Reading an antibody interface with a bacterial transcriptional regulator

A lysine on one of the target's helices stands out at this binding site, held between two glutamates of the starting antibody. Next to it are an arginine, a serine and several hydrophobic side chains. The target is a putative bacterial transcriptional regulator with C-terminal CBS domains, and the sequence used may be just one domain of it.

Target sequence: MTNSTVQIVNQNIKNYRIANGLTQEKLADLCNISRDYISEIERGKKFPSLKRLFVIAEAMGIEAYKLLM

Starting antibody Fv: VH: EVQLVESGGGLVQPGGSLRLSCAASGFTFKKFFMNWVRQAPGKGLEWVGEISPGSTTPTTHYAESVKGRFTISRDDSKNSLYLQMNSLKTEDTAVYYCARESGDSSYYSDEEEKKDPWGQGTTVTVSS VL: DIVMTQTPLSLSVTPGQPASISCKSSQSVLGLNGYNYLNWVLQKPGQSPQRLIYEASNRDSGVPDRFSGSGSGTDFTLKISRVEAEDVGVYYCMQNLLTTTFGQGTKLEIK

The predicted pose of the binder on its target:
């Protein structure tokens, strides 16, 4: 996986979260993960597994492929 | 100590139904993907399905061989995983295991949470 | 579906000799985060399965260092440097990138 793909995914998570009116805390609650993990993903410090991406996308009501675009 | 204990197995006729349970203890159950895996007599391991963590609508995925007949659910308040099996066939005869899936090791810093323990299994026999 | 193919399906090994098991996946099991979602699971006679190796090469705690995993993408290998009597059982490779699939299993026996 390239560095630019990681940046795209992490930025899309942030953008769709904000567009859905979700705080990091609320998204984390919907996914049963820590708010710190969401923050680390959005800051590019951590990278979710494919399974985690599907959980995050489901919580935001979008199809997972949109996070890769 | 992390424990997973399956129950609810038994003898059932083809076309019947059975509900399996998996009682979890010793860890924060709601954080984990959970799996059902089965093993027919003398055969290898076969994945049945999984259920994601999630507080509202956990997602499920199923092997093609059970899709439409089996339903996985979880109750995080009871630390319990369930497998509802409908329209049972003789081919469903197996030992059924529940298994915890830690997934991404970068998410968990605790060495215990990186493990993927299995239960002891419960036997389902589908026979006329 | 990702098909996992193990070779050989059966091994008969003199104690103290090495063993090697190959696992090939029909598609890459390398995740976006750089981890290989490839595991090795042992089922000893009469017991529940137990994981030995995760992320292709990491030993679970308590697994002897004579077990080692290697490979990436689609080709993976489990090696036992010196087989002992307690190593008897069936070894499965298993991928869990999105769904989960098992190889056919490799039965290890002492001759």
């Amino acid at each position: 996986m390239t560095n630019s793909t990681v940046q795209i995914v992490n930025q899309n998570i942030k953008n769709y979260r904000i567009a859905n009116g979700l705080t990091q805390e609320k998204l984390a609650d919907l996914c049963n993960i820590s708010r710190d993990y969401i923050s680390e993903i959005e800051r590019g410090k951590k990278f979710p597994s494919l399974k985690r991406l599907f959980v995050i996308a489901e919580a935001m009501g979008i199809e997972a492929y949109k996070l890769l675009m | 100590e992390v424990q997973l204990v399956e129950s609810g197995g038994g003898l059932v006729q083809p076309g019947g139904s059975l509900r399996l349970s998996c009682a979890a203890s010793g860890f924060t159950f709601k954080k984990f993907f959970m799996n059902w895996v089965r093993q027919a007599p003398g055969k290898g391991l076969e994945w049945v399905g999984e259920i994601s963590p999630g507080s509202t609508t956990p997602t499920t995925h199923y092997a093609e061989s059970v899709k439409g007949r089996f339903t996985i659910s979880r109750d995080d308040s009871k630390n319990s995983l369930y497998l509802q099996m409908n329209s049972l066939k003789t081919e469903d005869t197996a030992v059924y295991y529940c298994a915890r899936e830690s997934g991404d090791s970068s998410y968990y810093s605790d060495e215990e949470e990186k493990k993927d323990p299995w239960g002891q299994g419960t036997t389902v026999t589908v026979s006329s | 579906d990702i098909v996992m193919t193990q070779t050989p399906l059966s091994l008969s090994v003199t104690p103290g000799q090495p063993a090697s098991i190959s696992c090939k996946s029909s598609q890459s099991v390398l995740g976006l985060n750089g981890y290989n979602y490839l595991n090795w699971v042992l089922q000893k006679p009469g017991q529940s399965p137990q994981r030995l190796i995760y992320e292709a090469s990491n030993r679970d705690s308590g697994v002897p260092d004579r077990f080692s995993g290697s490979g990436s993408g689609t080709d993976f290998t489990l090696k036992i440097s010196r087989v002992e009597a307690e190593d008897v059982g069936v070894y499965y490779c298993m991928q869990n990138l999105l769904t989960t699939t098992f190889g056919q299993g490799t039965k290890l026996e002492i001759k």

The structures and binding effects described here are all computed, not measured. Binder residues are marked HC for the heavy chain or LC for the light chain, and unmarked residues belong to the target. Numbering runs sequentially along each chain shown. Each round edits the baseline, meaning the best design so far.

In round 1, should HC Asp104 to Gln be considered a downgrade from the starting design? Yes, it is predicted to be a large one. The aspartate, in CDR-H3, hydrogen bonds to the target's Tyr37 and rests against Ser49. With glutamine, the binder cannot be placed reliably, so there are no new contacts to interpret. The edit removes a negative charge and lengthens the side chain, and either could matter near Lys51 and Arg52. The aspartate stays.

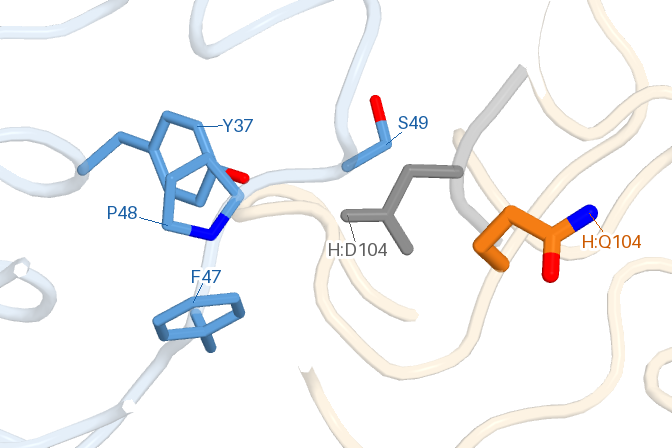
HC Asp104 to Gln near the target's Tyr37, Phe47, Pro48 and Ser49, with the old side chain gray, the new one orange and target residues blue. Only one of the repeated predictions is pictured each time, with dashes for its possible hydrogen bonds; some don't hold up in repeat predictions, and the text doesn't count them.

How do the round 2 edits, HC Ser55 to Thr and HC Ser106 to Glu, affect affinity? Predicted affinity increases. In CDR-H2, HC Thr55 keeps the same backbone-to-backbone hydrogen bond with Leu30. In CDR-H3, HC Glu106 keeps its backbone bond to Lys46 and adds a hydrogen bond to the backbone of Phe47, while HC Asp104 gains a salt bridge with Arg52. Another acid plausibly suits this basic stretch, though neither edit is tested alone. Both enter the baseline.

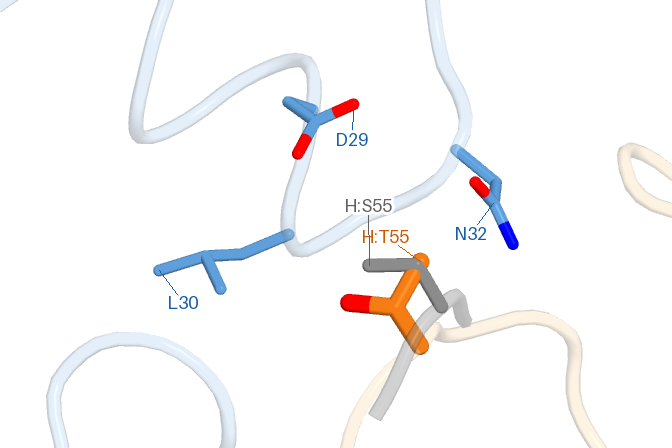
HC Ser55 to Thr beside the target's Asp29, Leu30 and Asn32.

Does binding improve in round 3, with HC Gly103 to Asn and LC Leu98 to Asp? No, predicted binding is on a par with the baseline. Where the CDR-H3 glycine only grazes Ser49, asparagine hydrogen bonds to it and lies against Lys51. In CDR-L3, leucine's packing against Phe54 gives way to a backbone hydrogen bond with Lys51. New polar contacts may be offsetting a lost hydrophobic one. Neither edit is kept.

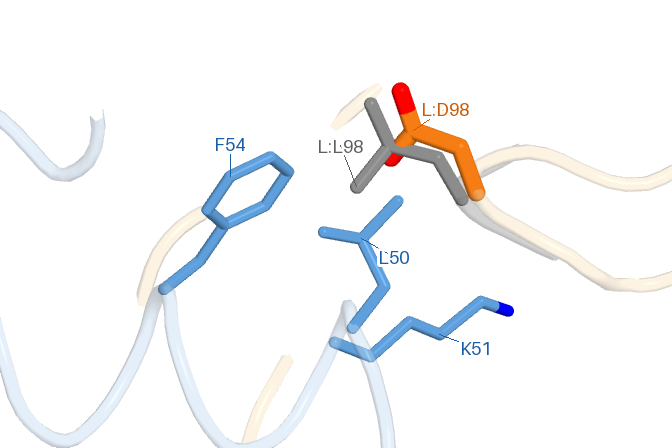
LC Leu98 to Asp with the target's Leu50, Lys51 and Phe54.

Is HC Glu101 to Tyr worth making in round 4? Not for binding, as no change is expected. This CDR-H3 glutamate forms a salt bridge with Lys51, whereas tyrosine finds no lasting contact. HC Asp104 also loses its contacts with Tyr37 and Ser49. HC Glu50, the lysine's other acidic partner, now packs against Lys51, which may help cover the losses. The baseline is unchanged.

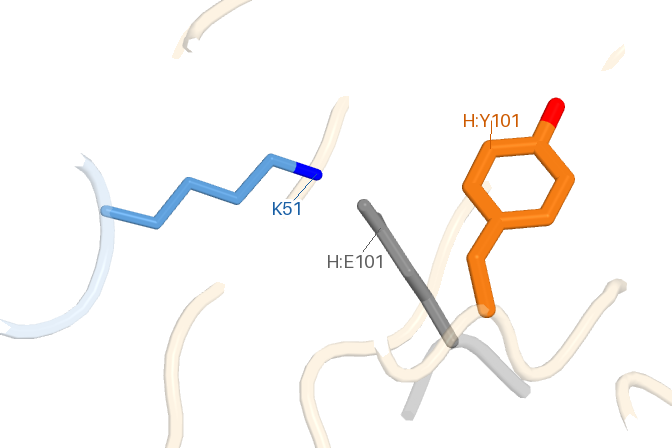
HC Glu101 to Tyr with the target's Lys51.

Is the round 5 variant, LC Leu32 to Tyr with LC Asn33 to Phe, a tighter or a looser binder? Looser, by prediction. Both original CDR-L1 residues lean on Phe47. The tyrosine instead reaches Thr5, Val9 and Leu68, and the phenylalanine meets Val6, Val9, Phe47, Pro48 and Leu53. This broader hydrophobic contact does not explain the decline, and the pair alone cannot show which edit is responsible. The variant is set aside.

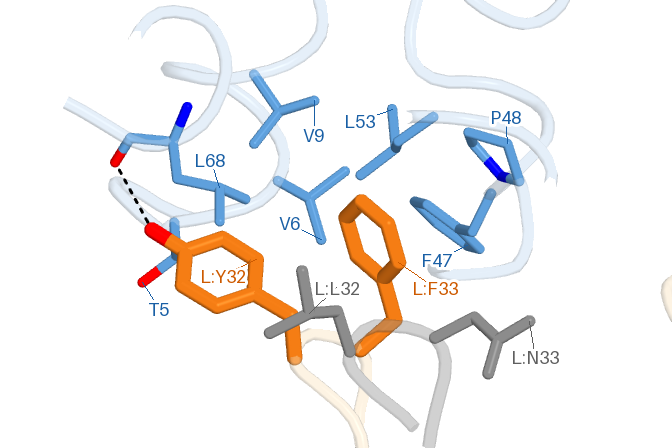
LC Leu32 to Tyr and LC Asn33 to Phe among the target's Thr5, Val6, Val9, Phe47, Pro48, Leu53 and Leu68.

Will the target be bound less tightly after HC Thr56 to Asn and HC Gly103 to Pro in round 6? No, it is predicted to be bound more tightly. The CDR-H2 edit gives up only a faint touch on Leu30. Proline replaces glycine's glancing contact with Ser49 by packing against Lys51. Next door, HC Asp104 trades its Tyr37 bond and Ser49 packing for hydrogen bonds to the side chain and backbone of Ser49, plus packing against Arg52. Proline may stiffen the loop in a useful shape, although its effect is not isolated. Both edits are carried forward.

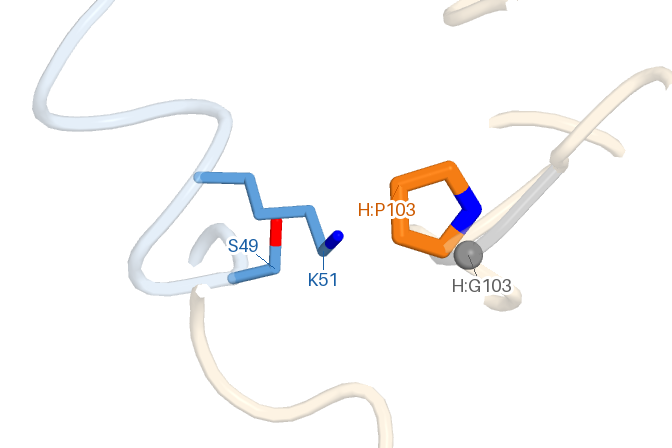
HC Gly103 to Pro beside the target's Ser49 and Lys51.

Does HC Tyr108 to Gly, in round 7, count as a downgrade? Yes, a predicted downgrade. The CDR-H3 tyrosine hydrogen bonds to Arg52, while glycine makes no stable contact. HC Asp104 gains packing against Ser49, but LC Leu98 loses its packing against Lys51. The missing bond and a floppier loop are both plausible causes. The tyrosine stays.

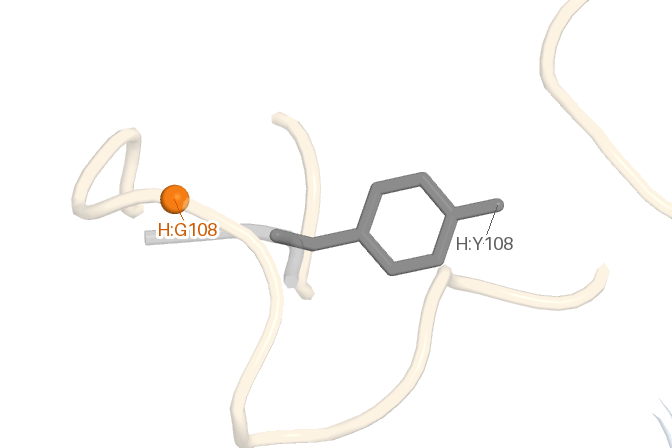
HC Tyr108 to Gly, with the old binder laid onto the new pose and no target residue near enough to draw.

What do HC Pro53 to Leu and LC Leu98 to Phe do to affinity in round 8? Computed affinity decreases. The CDR-H2 proline skims Cys31, Asn32, Arg52 and Val55, and its replacement settles against Val55. LC Phe98 still contacts Leu50 and Phe54 and keeps the backbone bond to Lys51, but no longer packs against that lysine. Despite some new contacts with Cys31 and Asn32, the backbone bonds from HC Thr55 to Leu30 and HC Glu106 to Lys46 disappear. The bulkier residues may shift how the binder sits, and neither is kept.

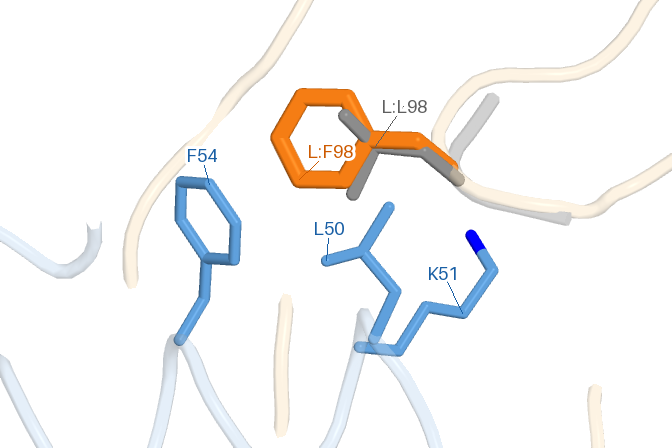
LC Leu98 to Phe with the target's Leu50, Lys51 and Phe54.

Compared with the baseline, do HC Gly54 to Asn and HC Pro103 to Tyr improve binding in round 9? No, modelled binding declines. The CDR-H2 glycine lightly touches Leu30, Cys31 and Asn32, whereas asparagine bonds to the backbone of Val55 and packs against Val55 and Glu58. HC Tyr103 covers Ser49 as well as Lys51. However, HC Glu106 loses its Lys46 packing and Phe47 bond, and LC Leu98 stops packing against Lys51. The new contacts seem to cost more useful ones, and the baseline stands.

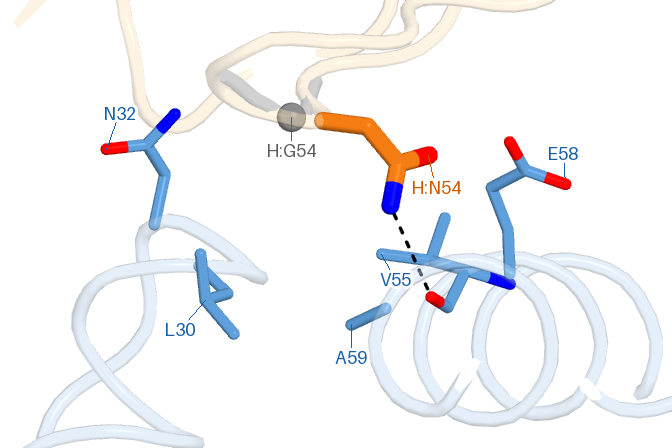
HC Gly54 to Asn with the target's Leu30, Asn32, Val55, Glu58 and Ala59.

In round 10, is it worth combining HC Pro53 to Ser with HC Tyr107 to Asp? Probably not, since binding is predicted to fall. Serine, like proline, hardly meets the target. The CDR-H3 tyrosine lies against Ile33 and Tyr37 and bonds to the backbone of Ser34. Aspartate still reaches Ser34 and Tyr37 and adds a salt bridge with Arg52, but leaves Ile33. HC Glu106 also loses its Phe47 bond, and LC Leu98 its hold on Lys51. Added charge may be a poor substitute for the ring's packing. Both edits are dropped.

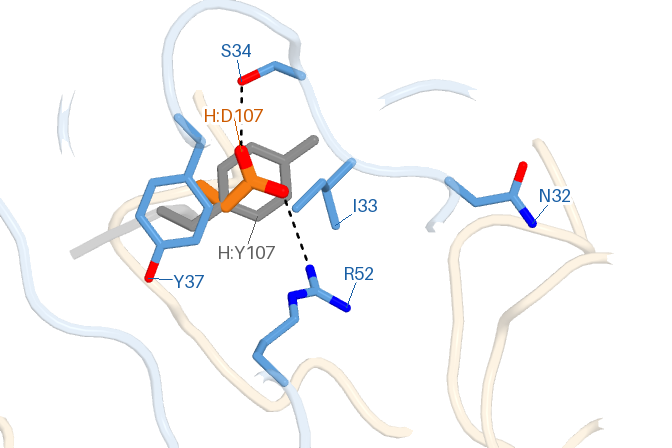
HC Tyr107 to Asp with the target's Asn32, Ile33, Ser34, Tyr37 and Arg52.

Does LC Leu32 to Tyr alone give a tighter or a looser binder in round 11? A tighter one is predicted. Leucine contacts only Phe47, while tyrosine spreads over Thr5, Val6, Val9, Pro48 and Leu53 and hydrogen bonds to the backbone of Pro48. A ring with a polar tip appears well suited to a hydrophobic patch edged by accessible backbone. This suggests that the trouble in round 5 lies with LC Phe33, or with two adjacent rings, although the baseline has changed since. LC Tyr32 joins the baseline.

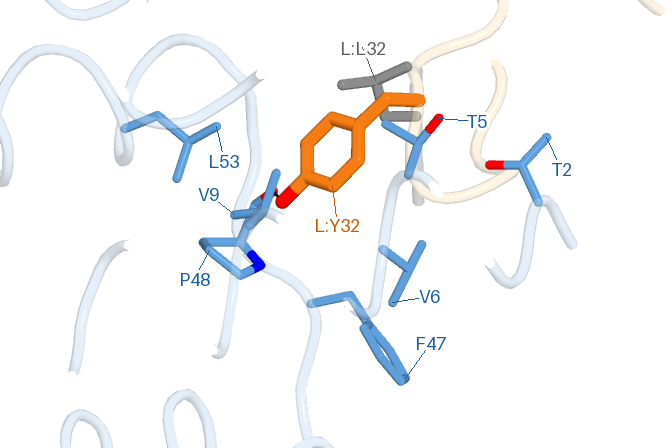
LC Leu32 to Tyr among the target's Thr2, Thr5, Val6, Val9, Phe47, Pro48 and Leu53.

Will HC Pro103 to Asn and HC Asp104 to Gln loosen the grip on the target in round 12? Yes, weaker binding is expected. Proline's packing against Lys51 is replaced by a slight touch on Ser49. Glutamine keeps neither the aspartate's hydrogen bonds with Ser49 nor its salt bridge with Arg52. HC Glu106 moves over to Ser49 and Tyr37 but abandons Lys46. Together with round 1, this points to a need for the short acid at HC position 104. Neither edit is retained.

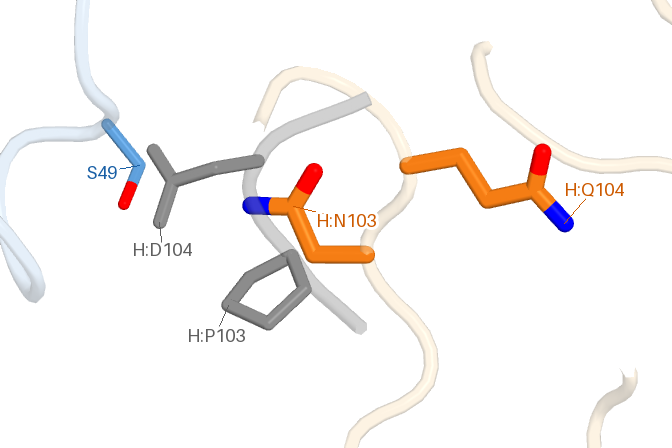
HC Pro103 to Asn and HC Asp104 to Gln near the target's Ser49, with the old binder laid onto the new pose.

Should the round 13 variant, HC Pro103 to Gly with LC Asn33 to Asp, be seen as a downgrade? Yes, a large one in the prediction. Glycine gives up Lys51 and only brushes Ser49, and neighbouring CDR-H3 residues lose packing against Arg52 and Lys46. LC Asn33 packs against Phe47 and bonds to the backbones of Phe47 and Pro48, whereas aspartate merely skims Val6, Pro48 and Ser49. Asparagine's side chain can donate hydrogen bonds to backbone carbonyls and aspartate's cannot, which may compound the effect of a looser loop. The baseline holds.

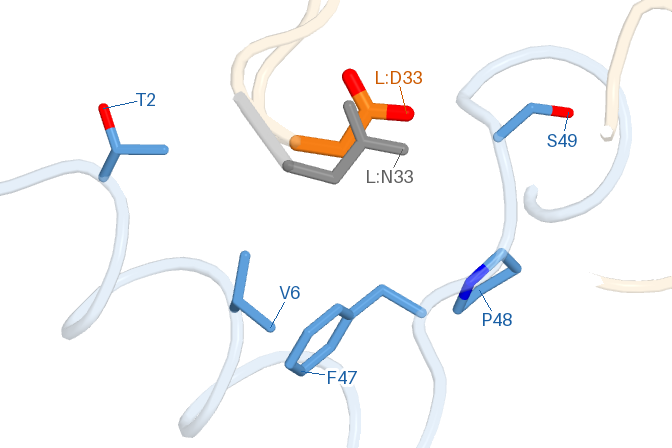
LC Asn33 to Asp with the target's Thr2, Val6, Phe47, Pro48 and Ser49.

What is the effect of HC Lys30 to Thr and HC Glu50 to Pro in round 14? There is no discernible effect on predicted affinity. In CDR-H1, lysine's packing against Asn32 dwindles to a light touch. In CDR-H2, proline removes a salt bridge with Lys51 and makes no lasting contact. HC Thr57 loses its bond to Glu58, which HC Pro58 now packs against, and LC Leu98 loses its backbone bond to Lys51. As in round 4, one remaining glutamate may be enough for Lys51. The edits are not adopted.

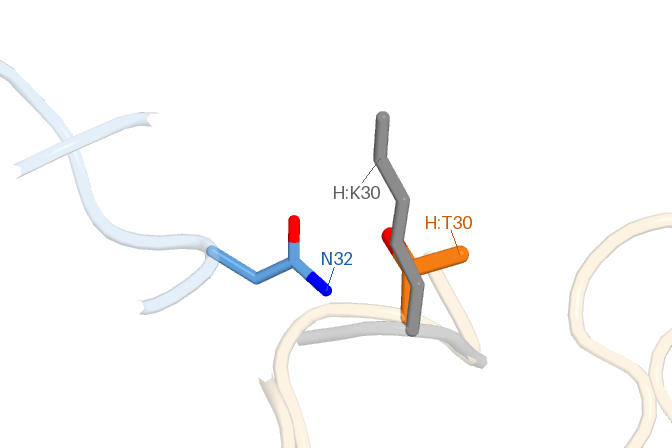
HC Lys30 to Thr beside the target's Asn32.

Is binding any better in round 15, after HC Asp104 to Thr and LC Leu98 to Glu? No, predicted binding declines sharply. Threonine loses all of the aspartate's contacts with Ser49 and Arg52. LC Glu98 keeps Leu50 but lets go of Lys51 and Phe54. HC Glu101 switches its salt bridge from Lys51 to Arg52, and HC Pro103 also leaves Lys51. Disrupting a polar anchor and a hydrophobic contact together could explain the size of the drop. Both edits are discarded.

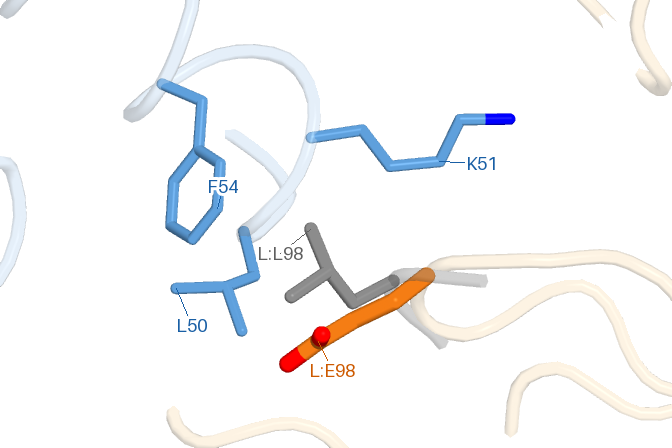
LC Leu98 to Glu with the target's Leu50, Lys51 and Phe54.

Are HC Tyr107 to Val and LC Leu98 to Tyr worthwhile in round 16? Probably not, as a fall in binding is predicted. Valine touches Tyr37 and Arg52 but loses Ile33 and the bond to the Ser34 backbone. LC Tyr98 keeps Leu50 and Phe54 while losing Lys51. Elsewhere, HC Lys30 gains a backbone bond to Asn32 and HC Thr57 loses its bond to Glu58. Shape may matter as much as hydrophobicity here, though the two edits cannot be separated. Neither is kept.

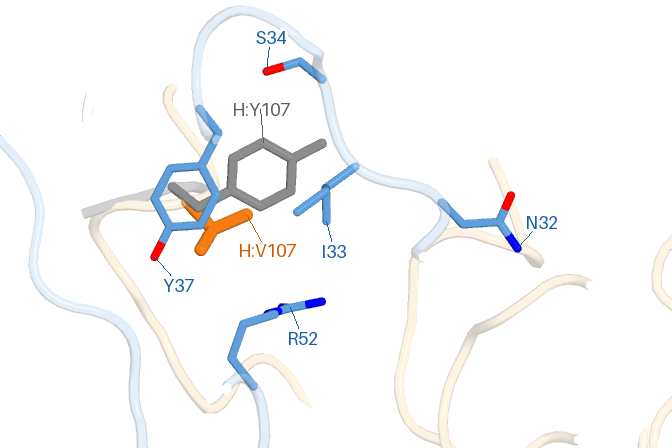
HC Tyr107 to Val with the target's Asn32, Ile33, Ser34, Tyr37 and Arg52.

The best design overall comes from round 11 and is predicted to bind far better than the start, with a confidently modelled interface. It carries HC Ser55 to Thr, HC Thr56 to Asn, HC Gly103 to Pro, HC Ser106 to Glu and LC Leu32 to Tyr.

Final design: VH: EVQLVESGGGLVQPGGSLRLSCAASGFTFKKFFMNWVRQAPGKGLEWVGEISPGTNTPTTHYAESVKGRFTISRDDSKNSLYLQMNSLKTEDTAVYYCARESPDSEYYSDEEEKKDPWGQGTTVTVSS VL: DIVMTQTPLSLSVTPGQPASISCKSSQSVLGYNGYNYLNWVLQKPGQSPQRLIYEASNRDSGVPDRFSGSGSGTDFTLKISRVEAEDVGVYYCMQNLLTTTFGQGTKLEIK

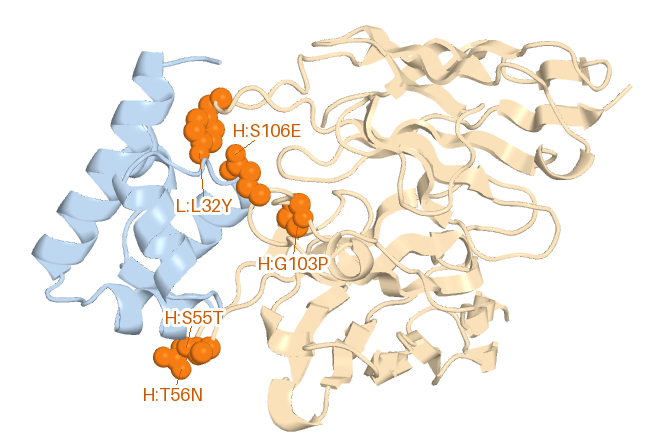
The whole final complex, with the target pale blue, the binder pale orange and side chains that differ from the start as orange spheres.

The predictions favor a binder whose CDR-H3 grips the target from Lys46 to Arg52. The clearest needs are a short acid at HC position 104 for Ser49 and Arg52, and a side chain such as tyrosine at HC position 108 to bond with Arg52. Paired edits also support proline at HC position 103, glutamate at HC position 106, and tyrosine at HC position 107 against Ile33 and Tyr37. Lys51 appears able to spare either HC Glu50 or HC Glu101, but losing both is untested.

On the light chain, the predictions favor tyrosine at LC position 32 for the patch around Val6, Val9 and Leu53, apparently with a small hydrogen bond donor such as asparagine at LC position 33. Leucine at LC position 98 fits Leu50, Lys51 and Phe54, and no variant replacing it comes out ahead, though one with aspartate draws level. The predictions argue against replacing HC Asp104 or stripping the rings from HC Tyr107 and HC Tyr108 and, less directly, against an acid or a ring at LC position 33 and added bulk at HC positions 53 and 54. New contacts seem to help most when they leave the existing backbone hydrogen bonds intact.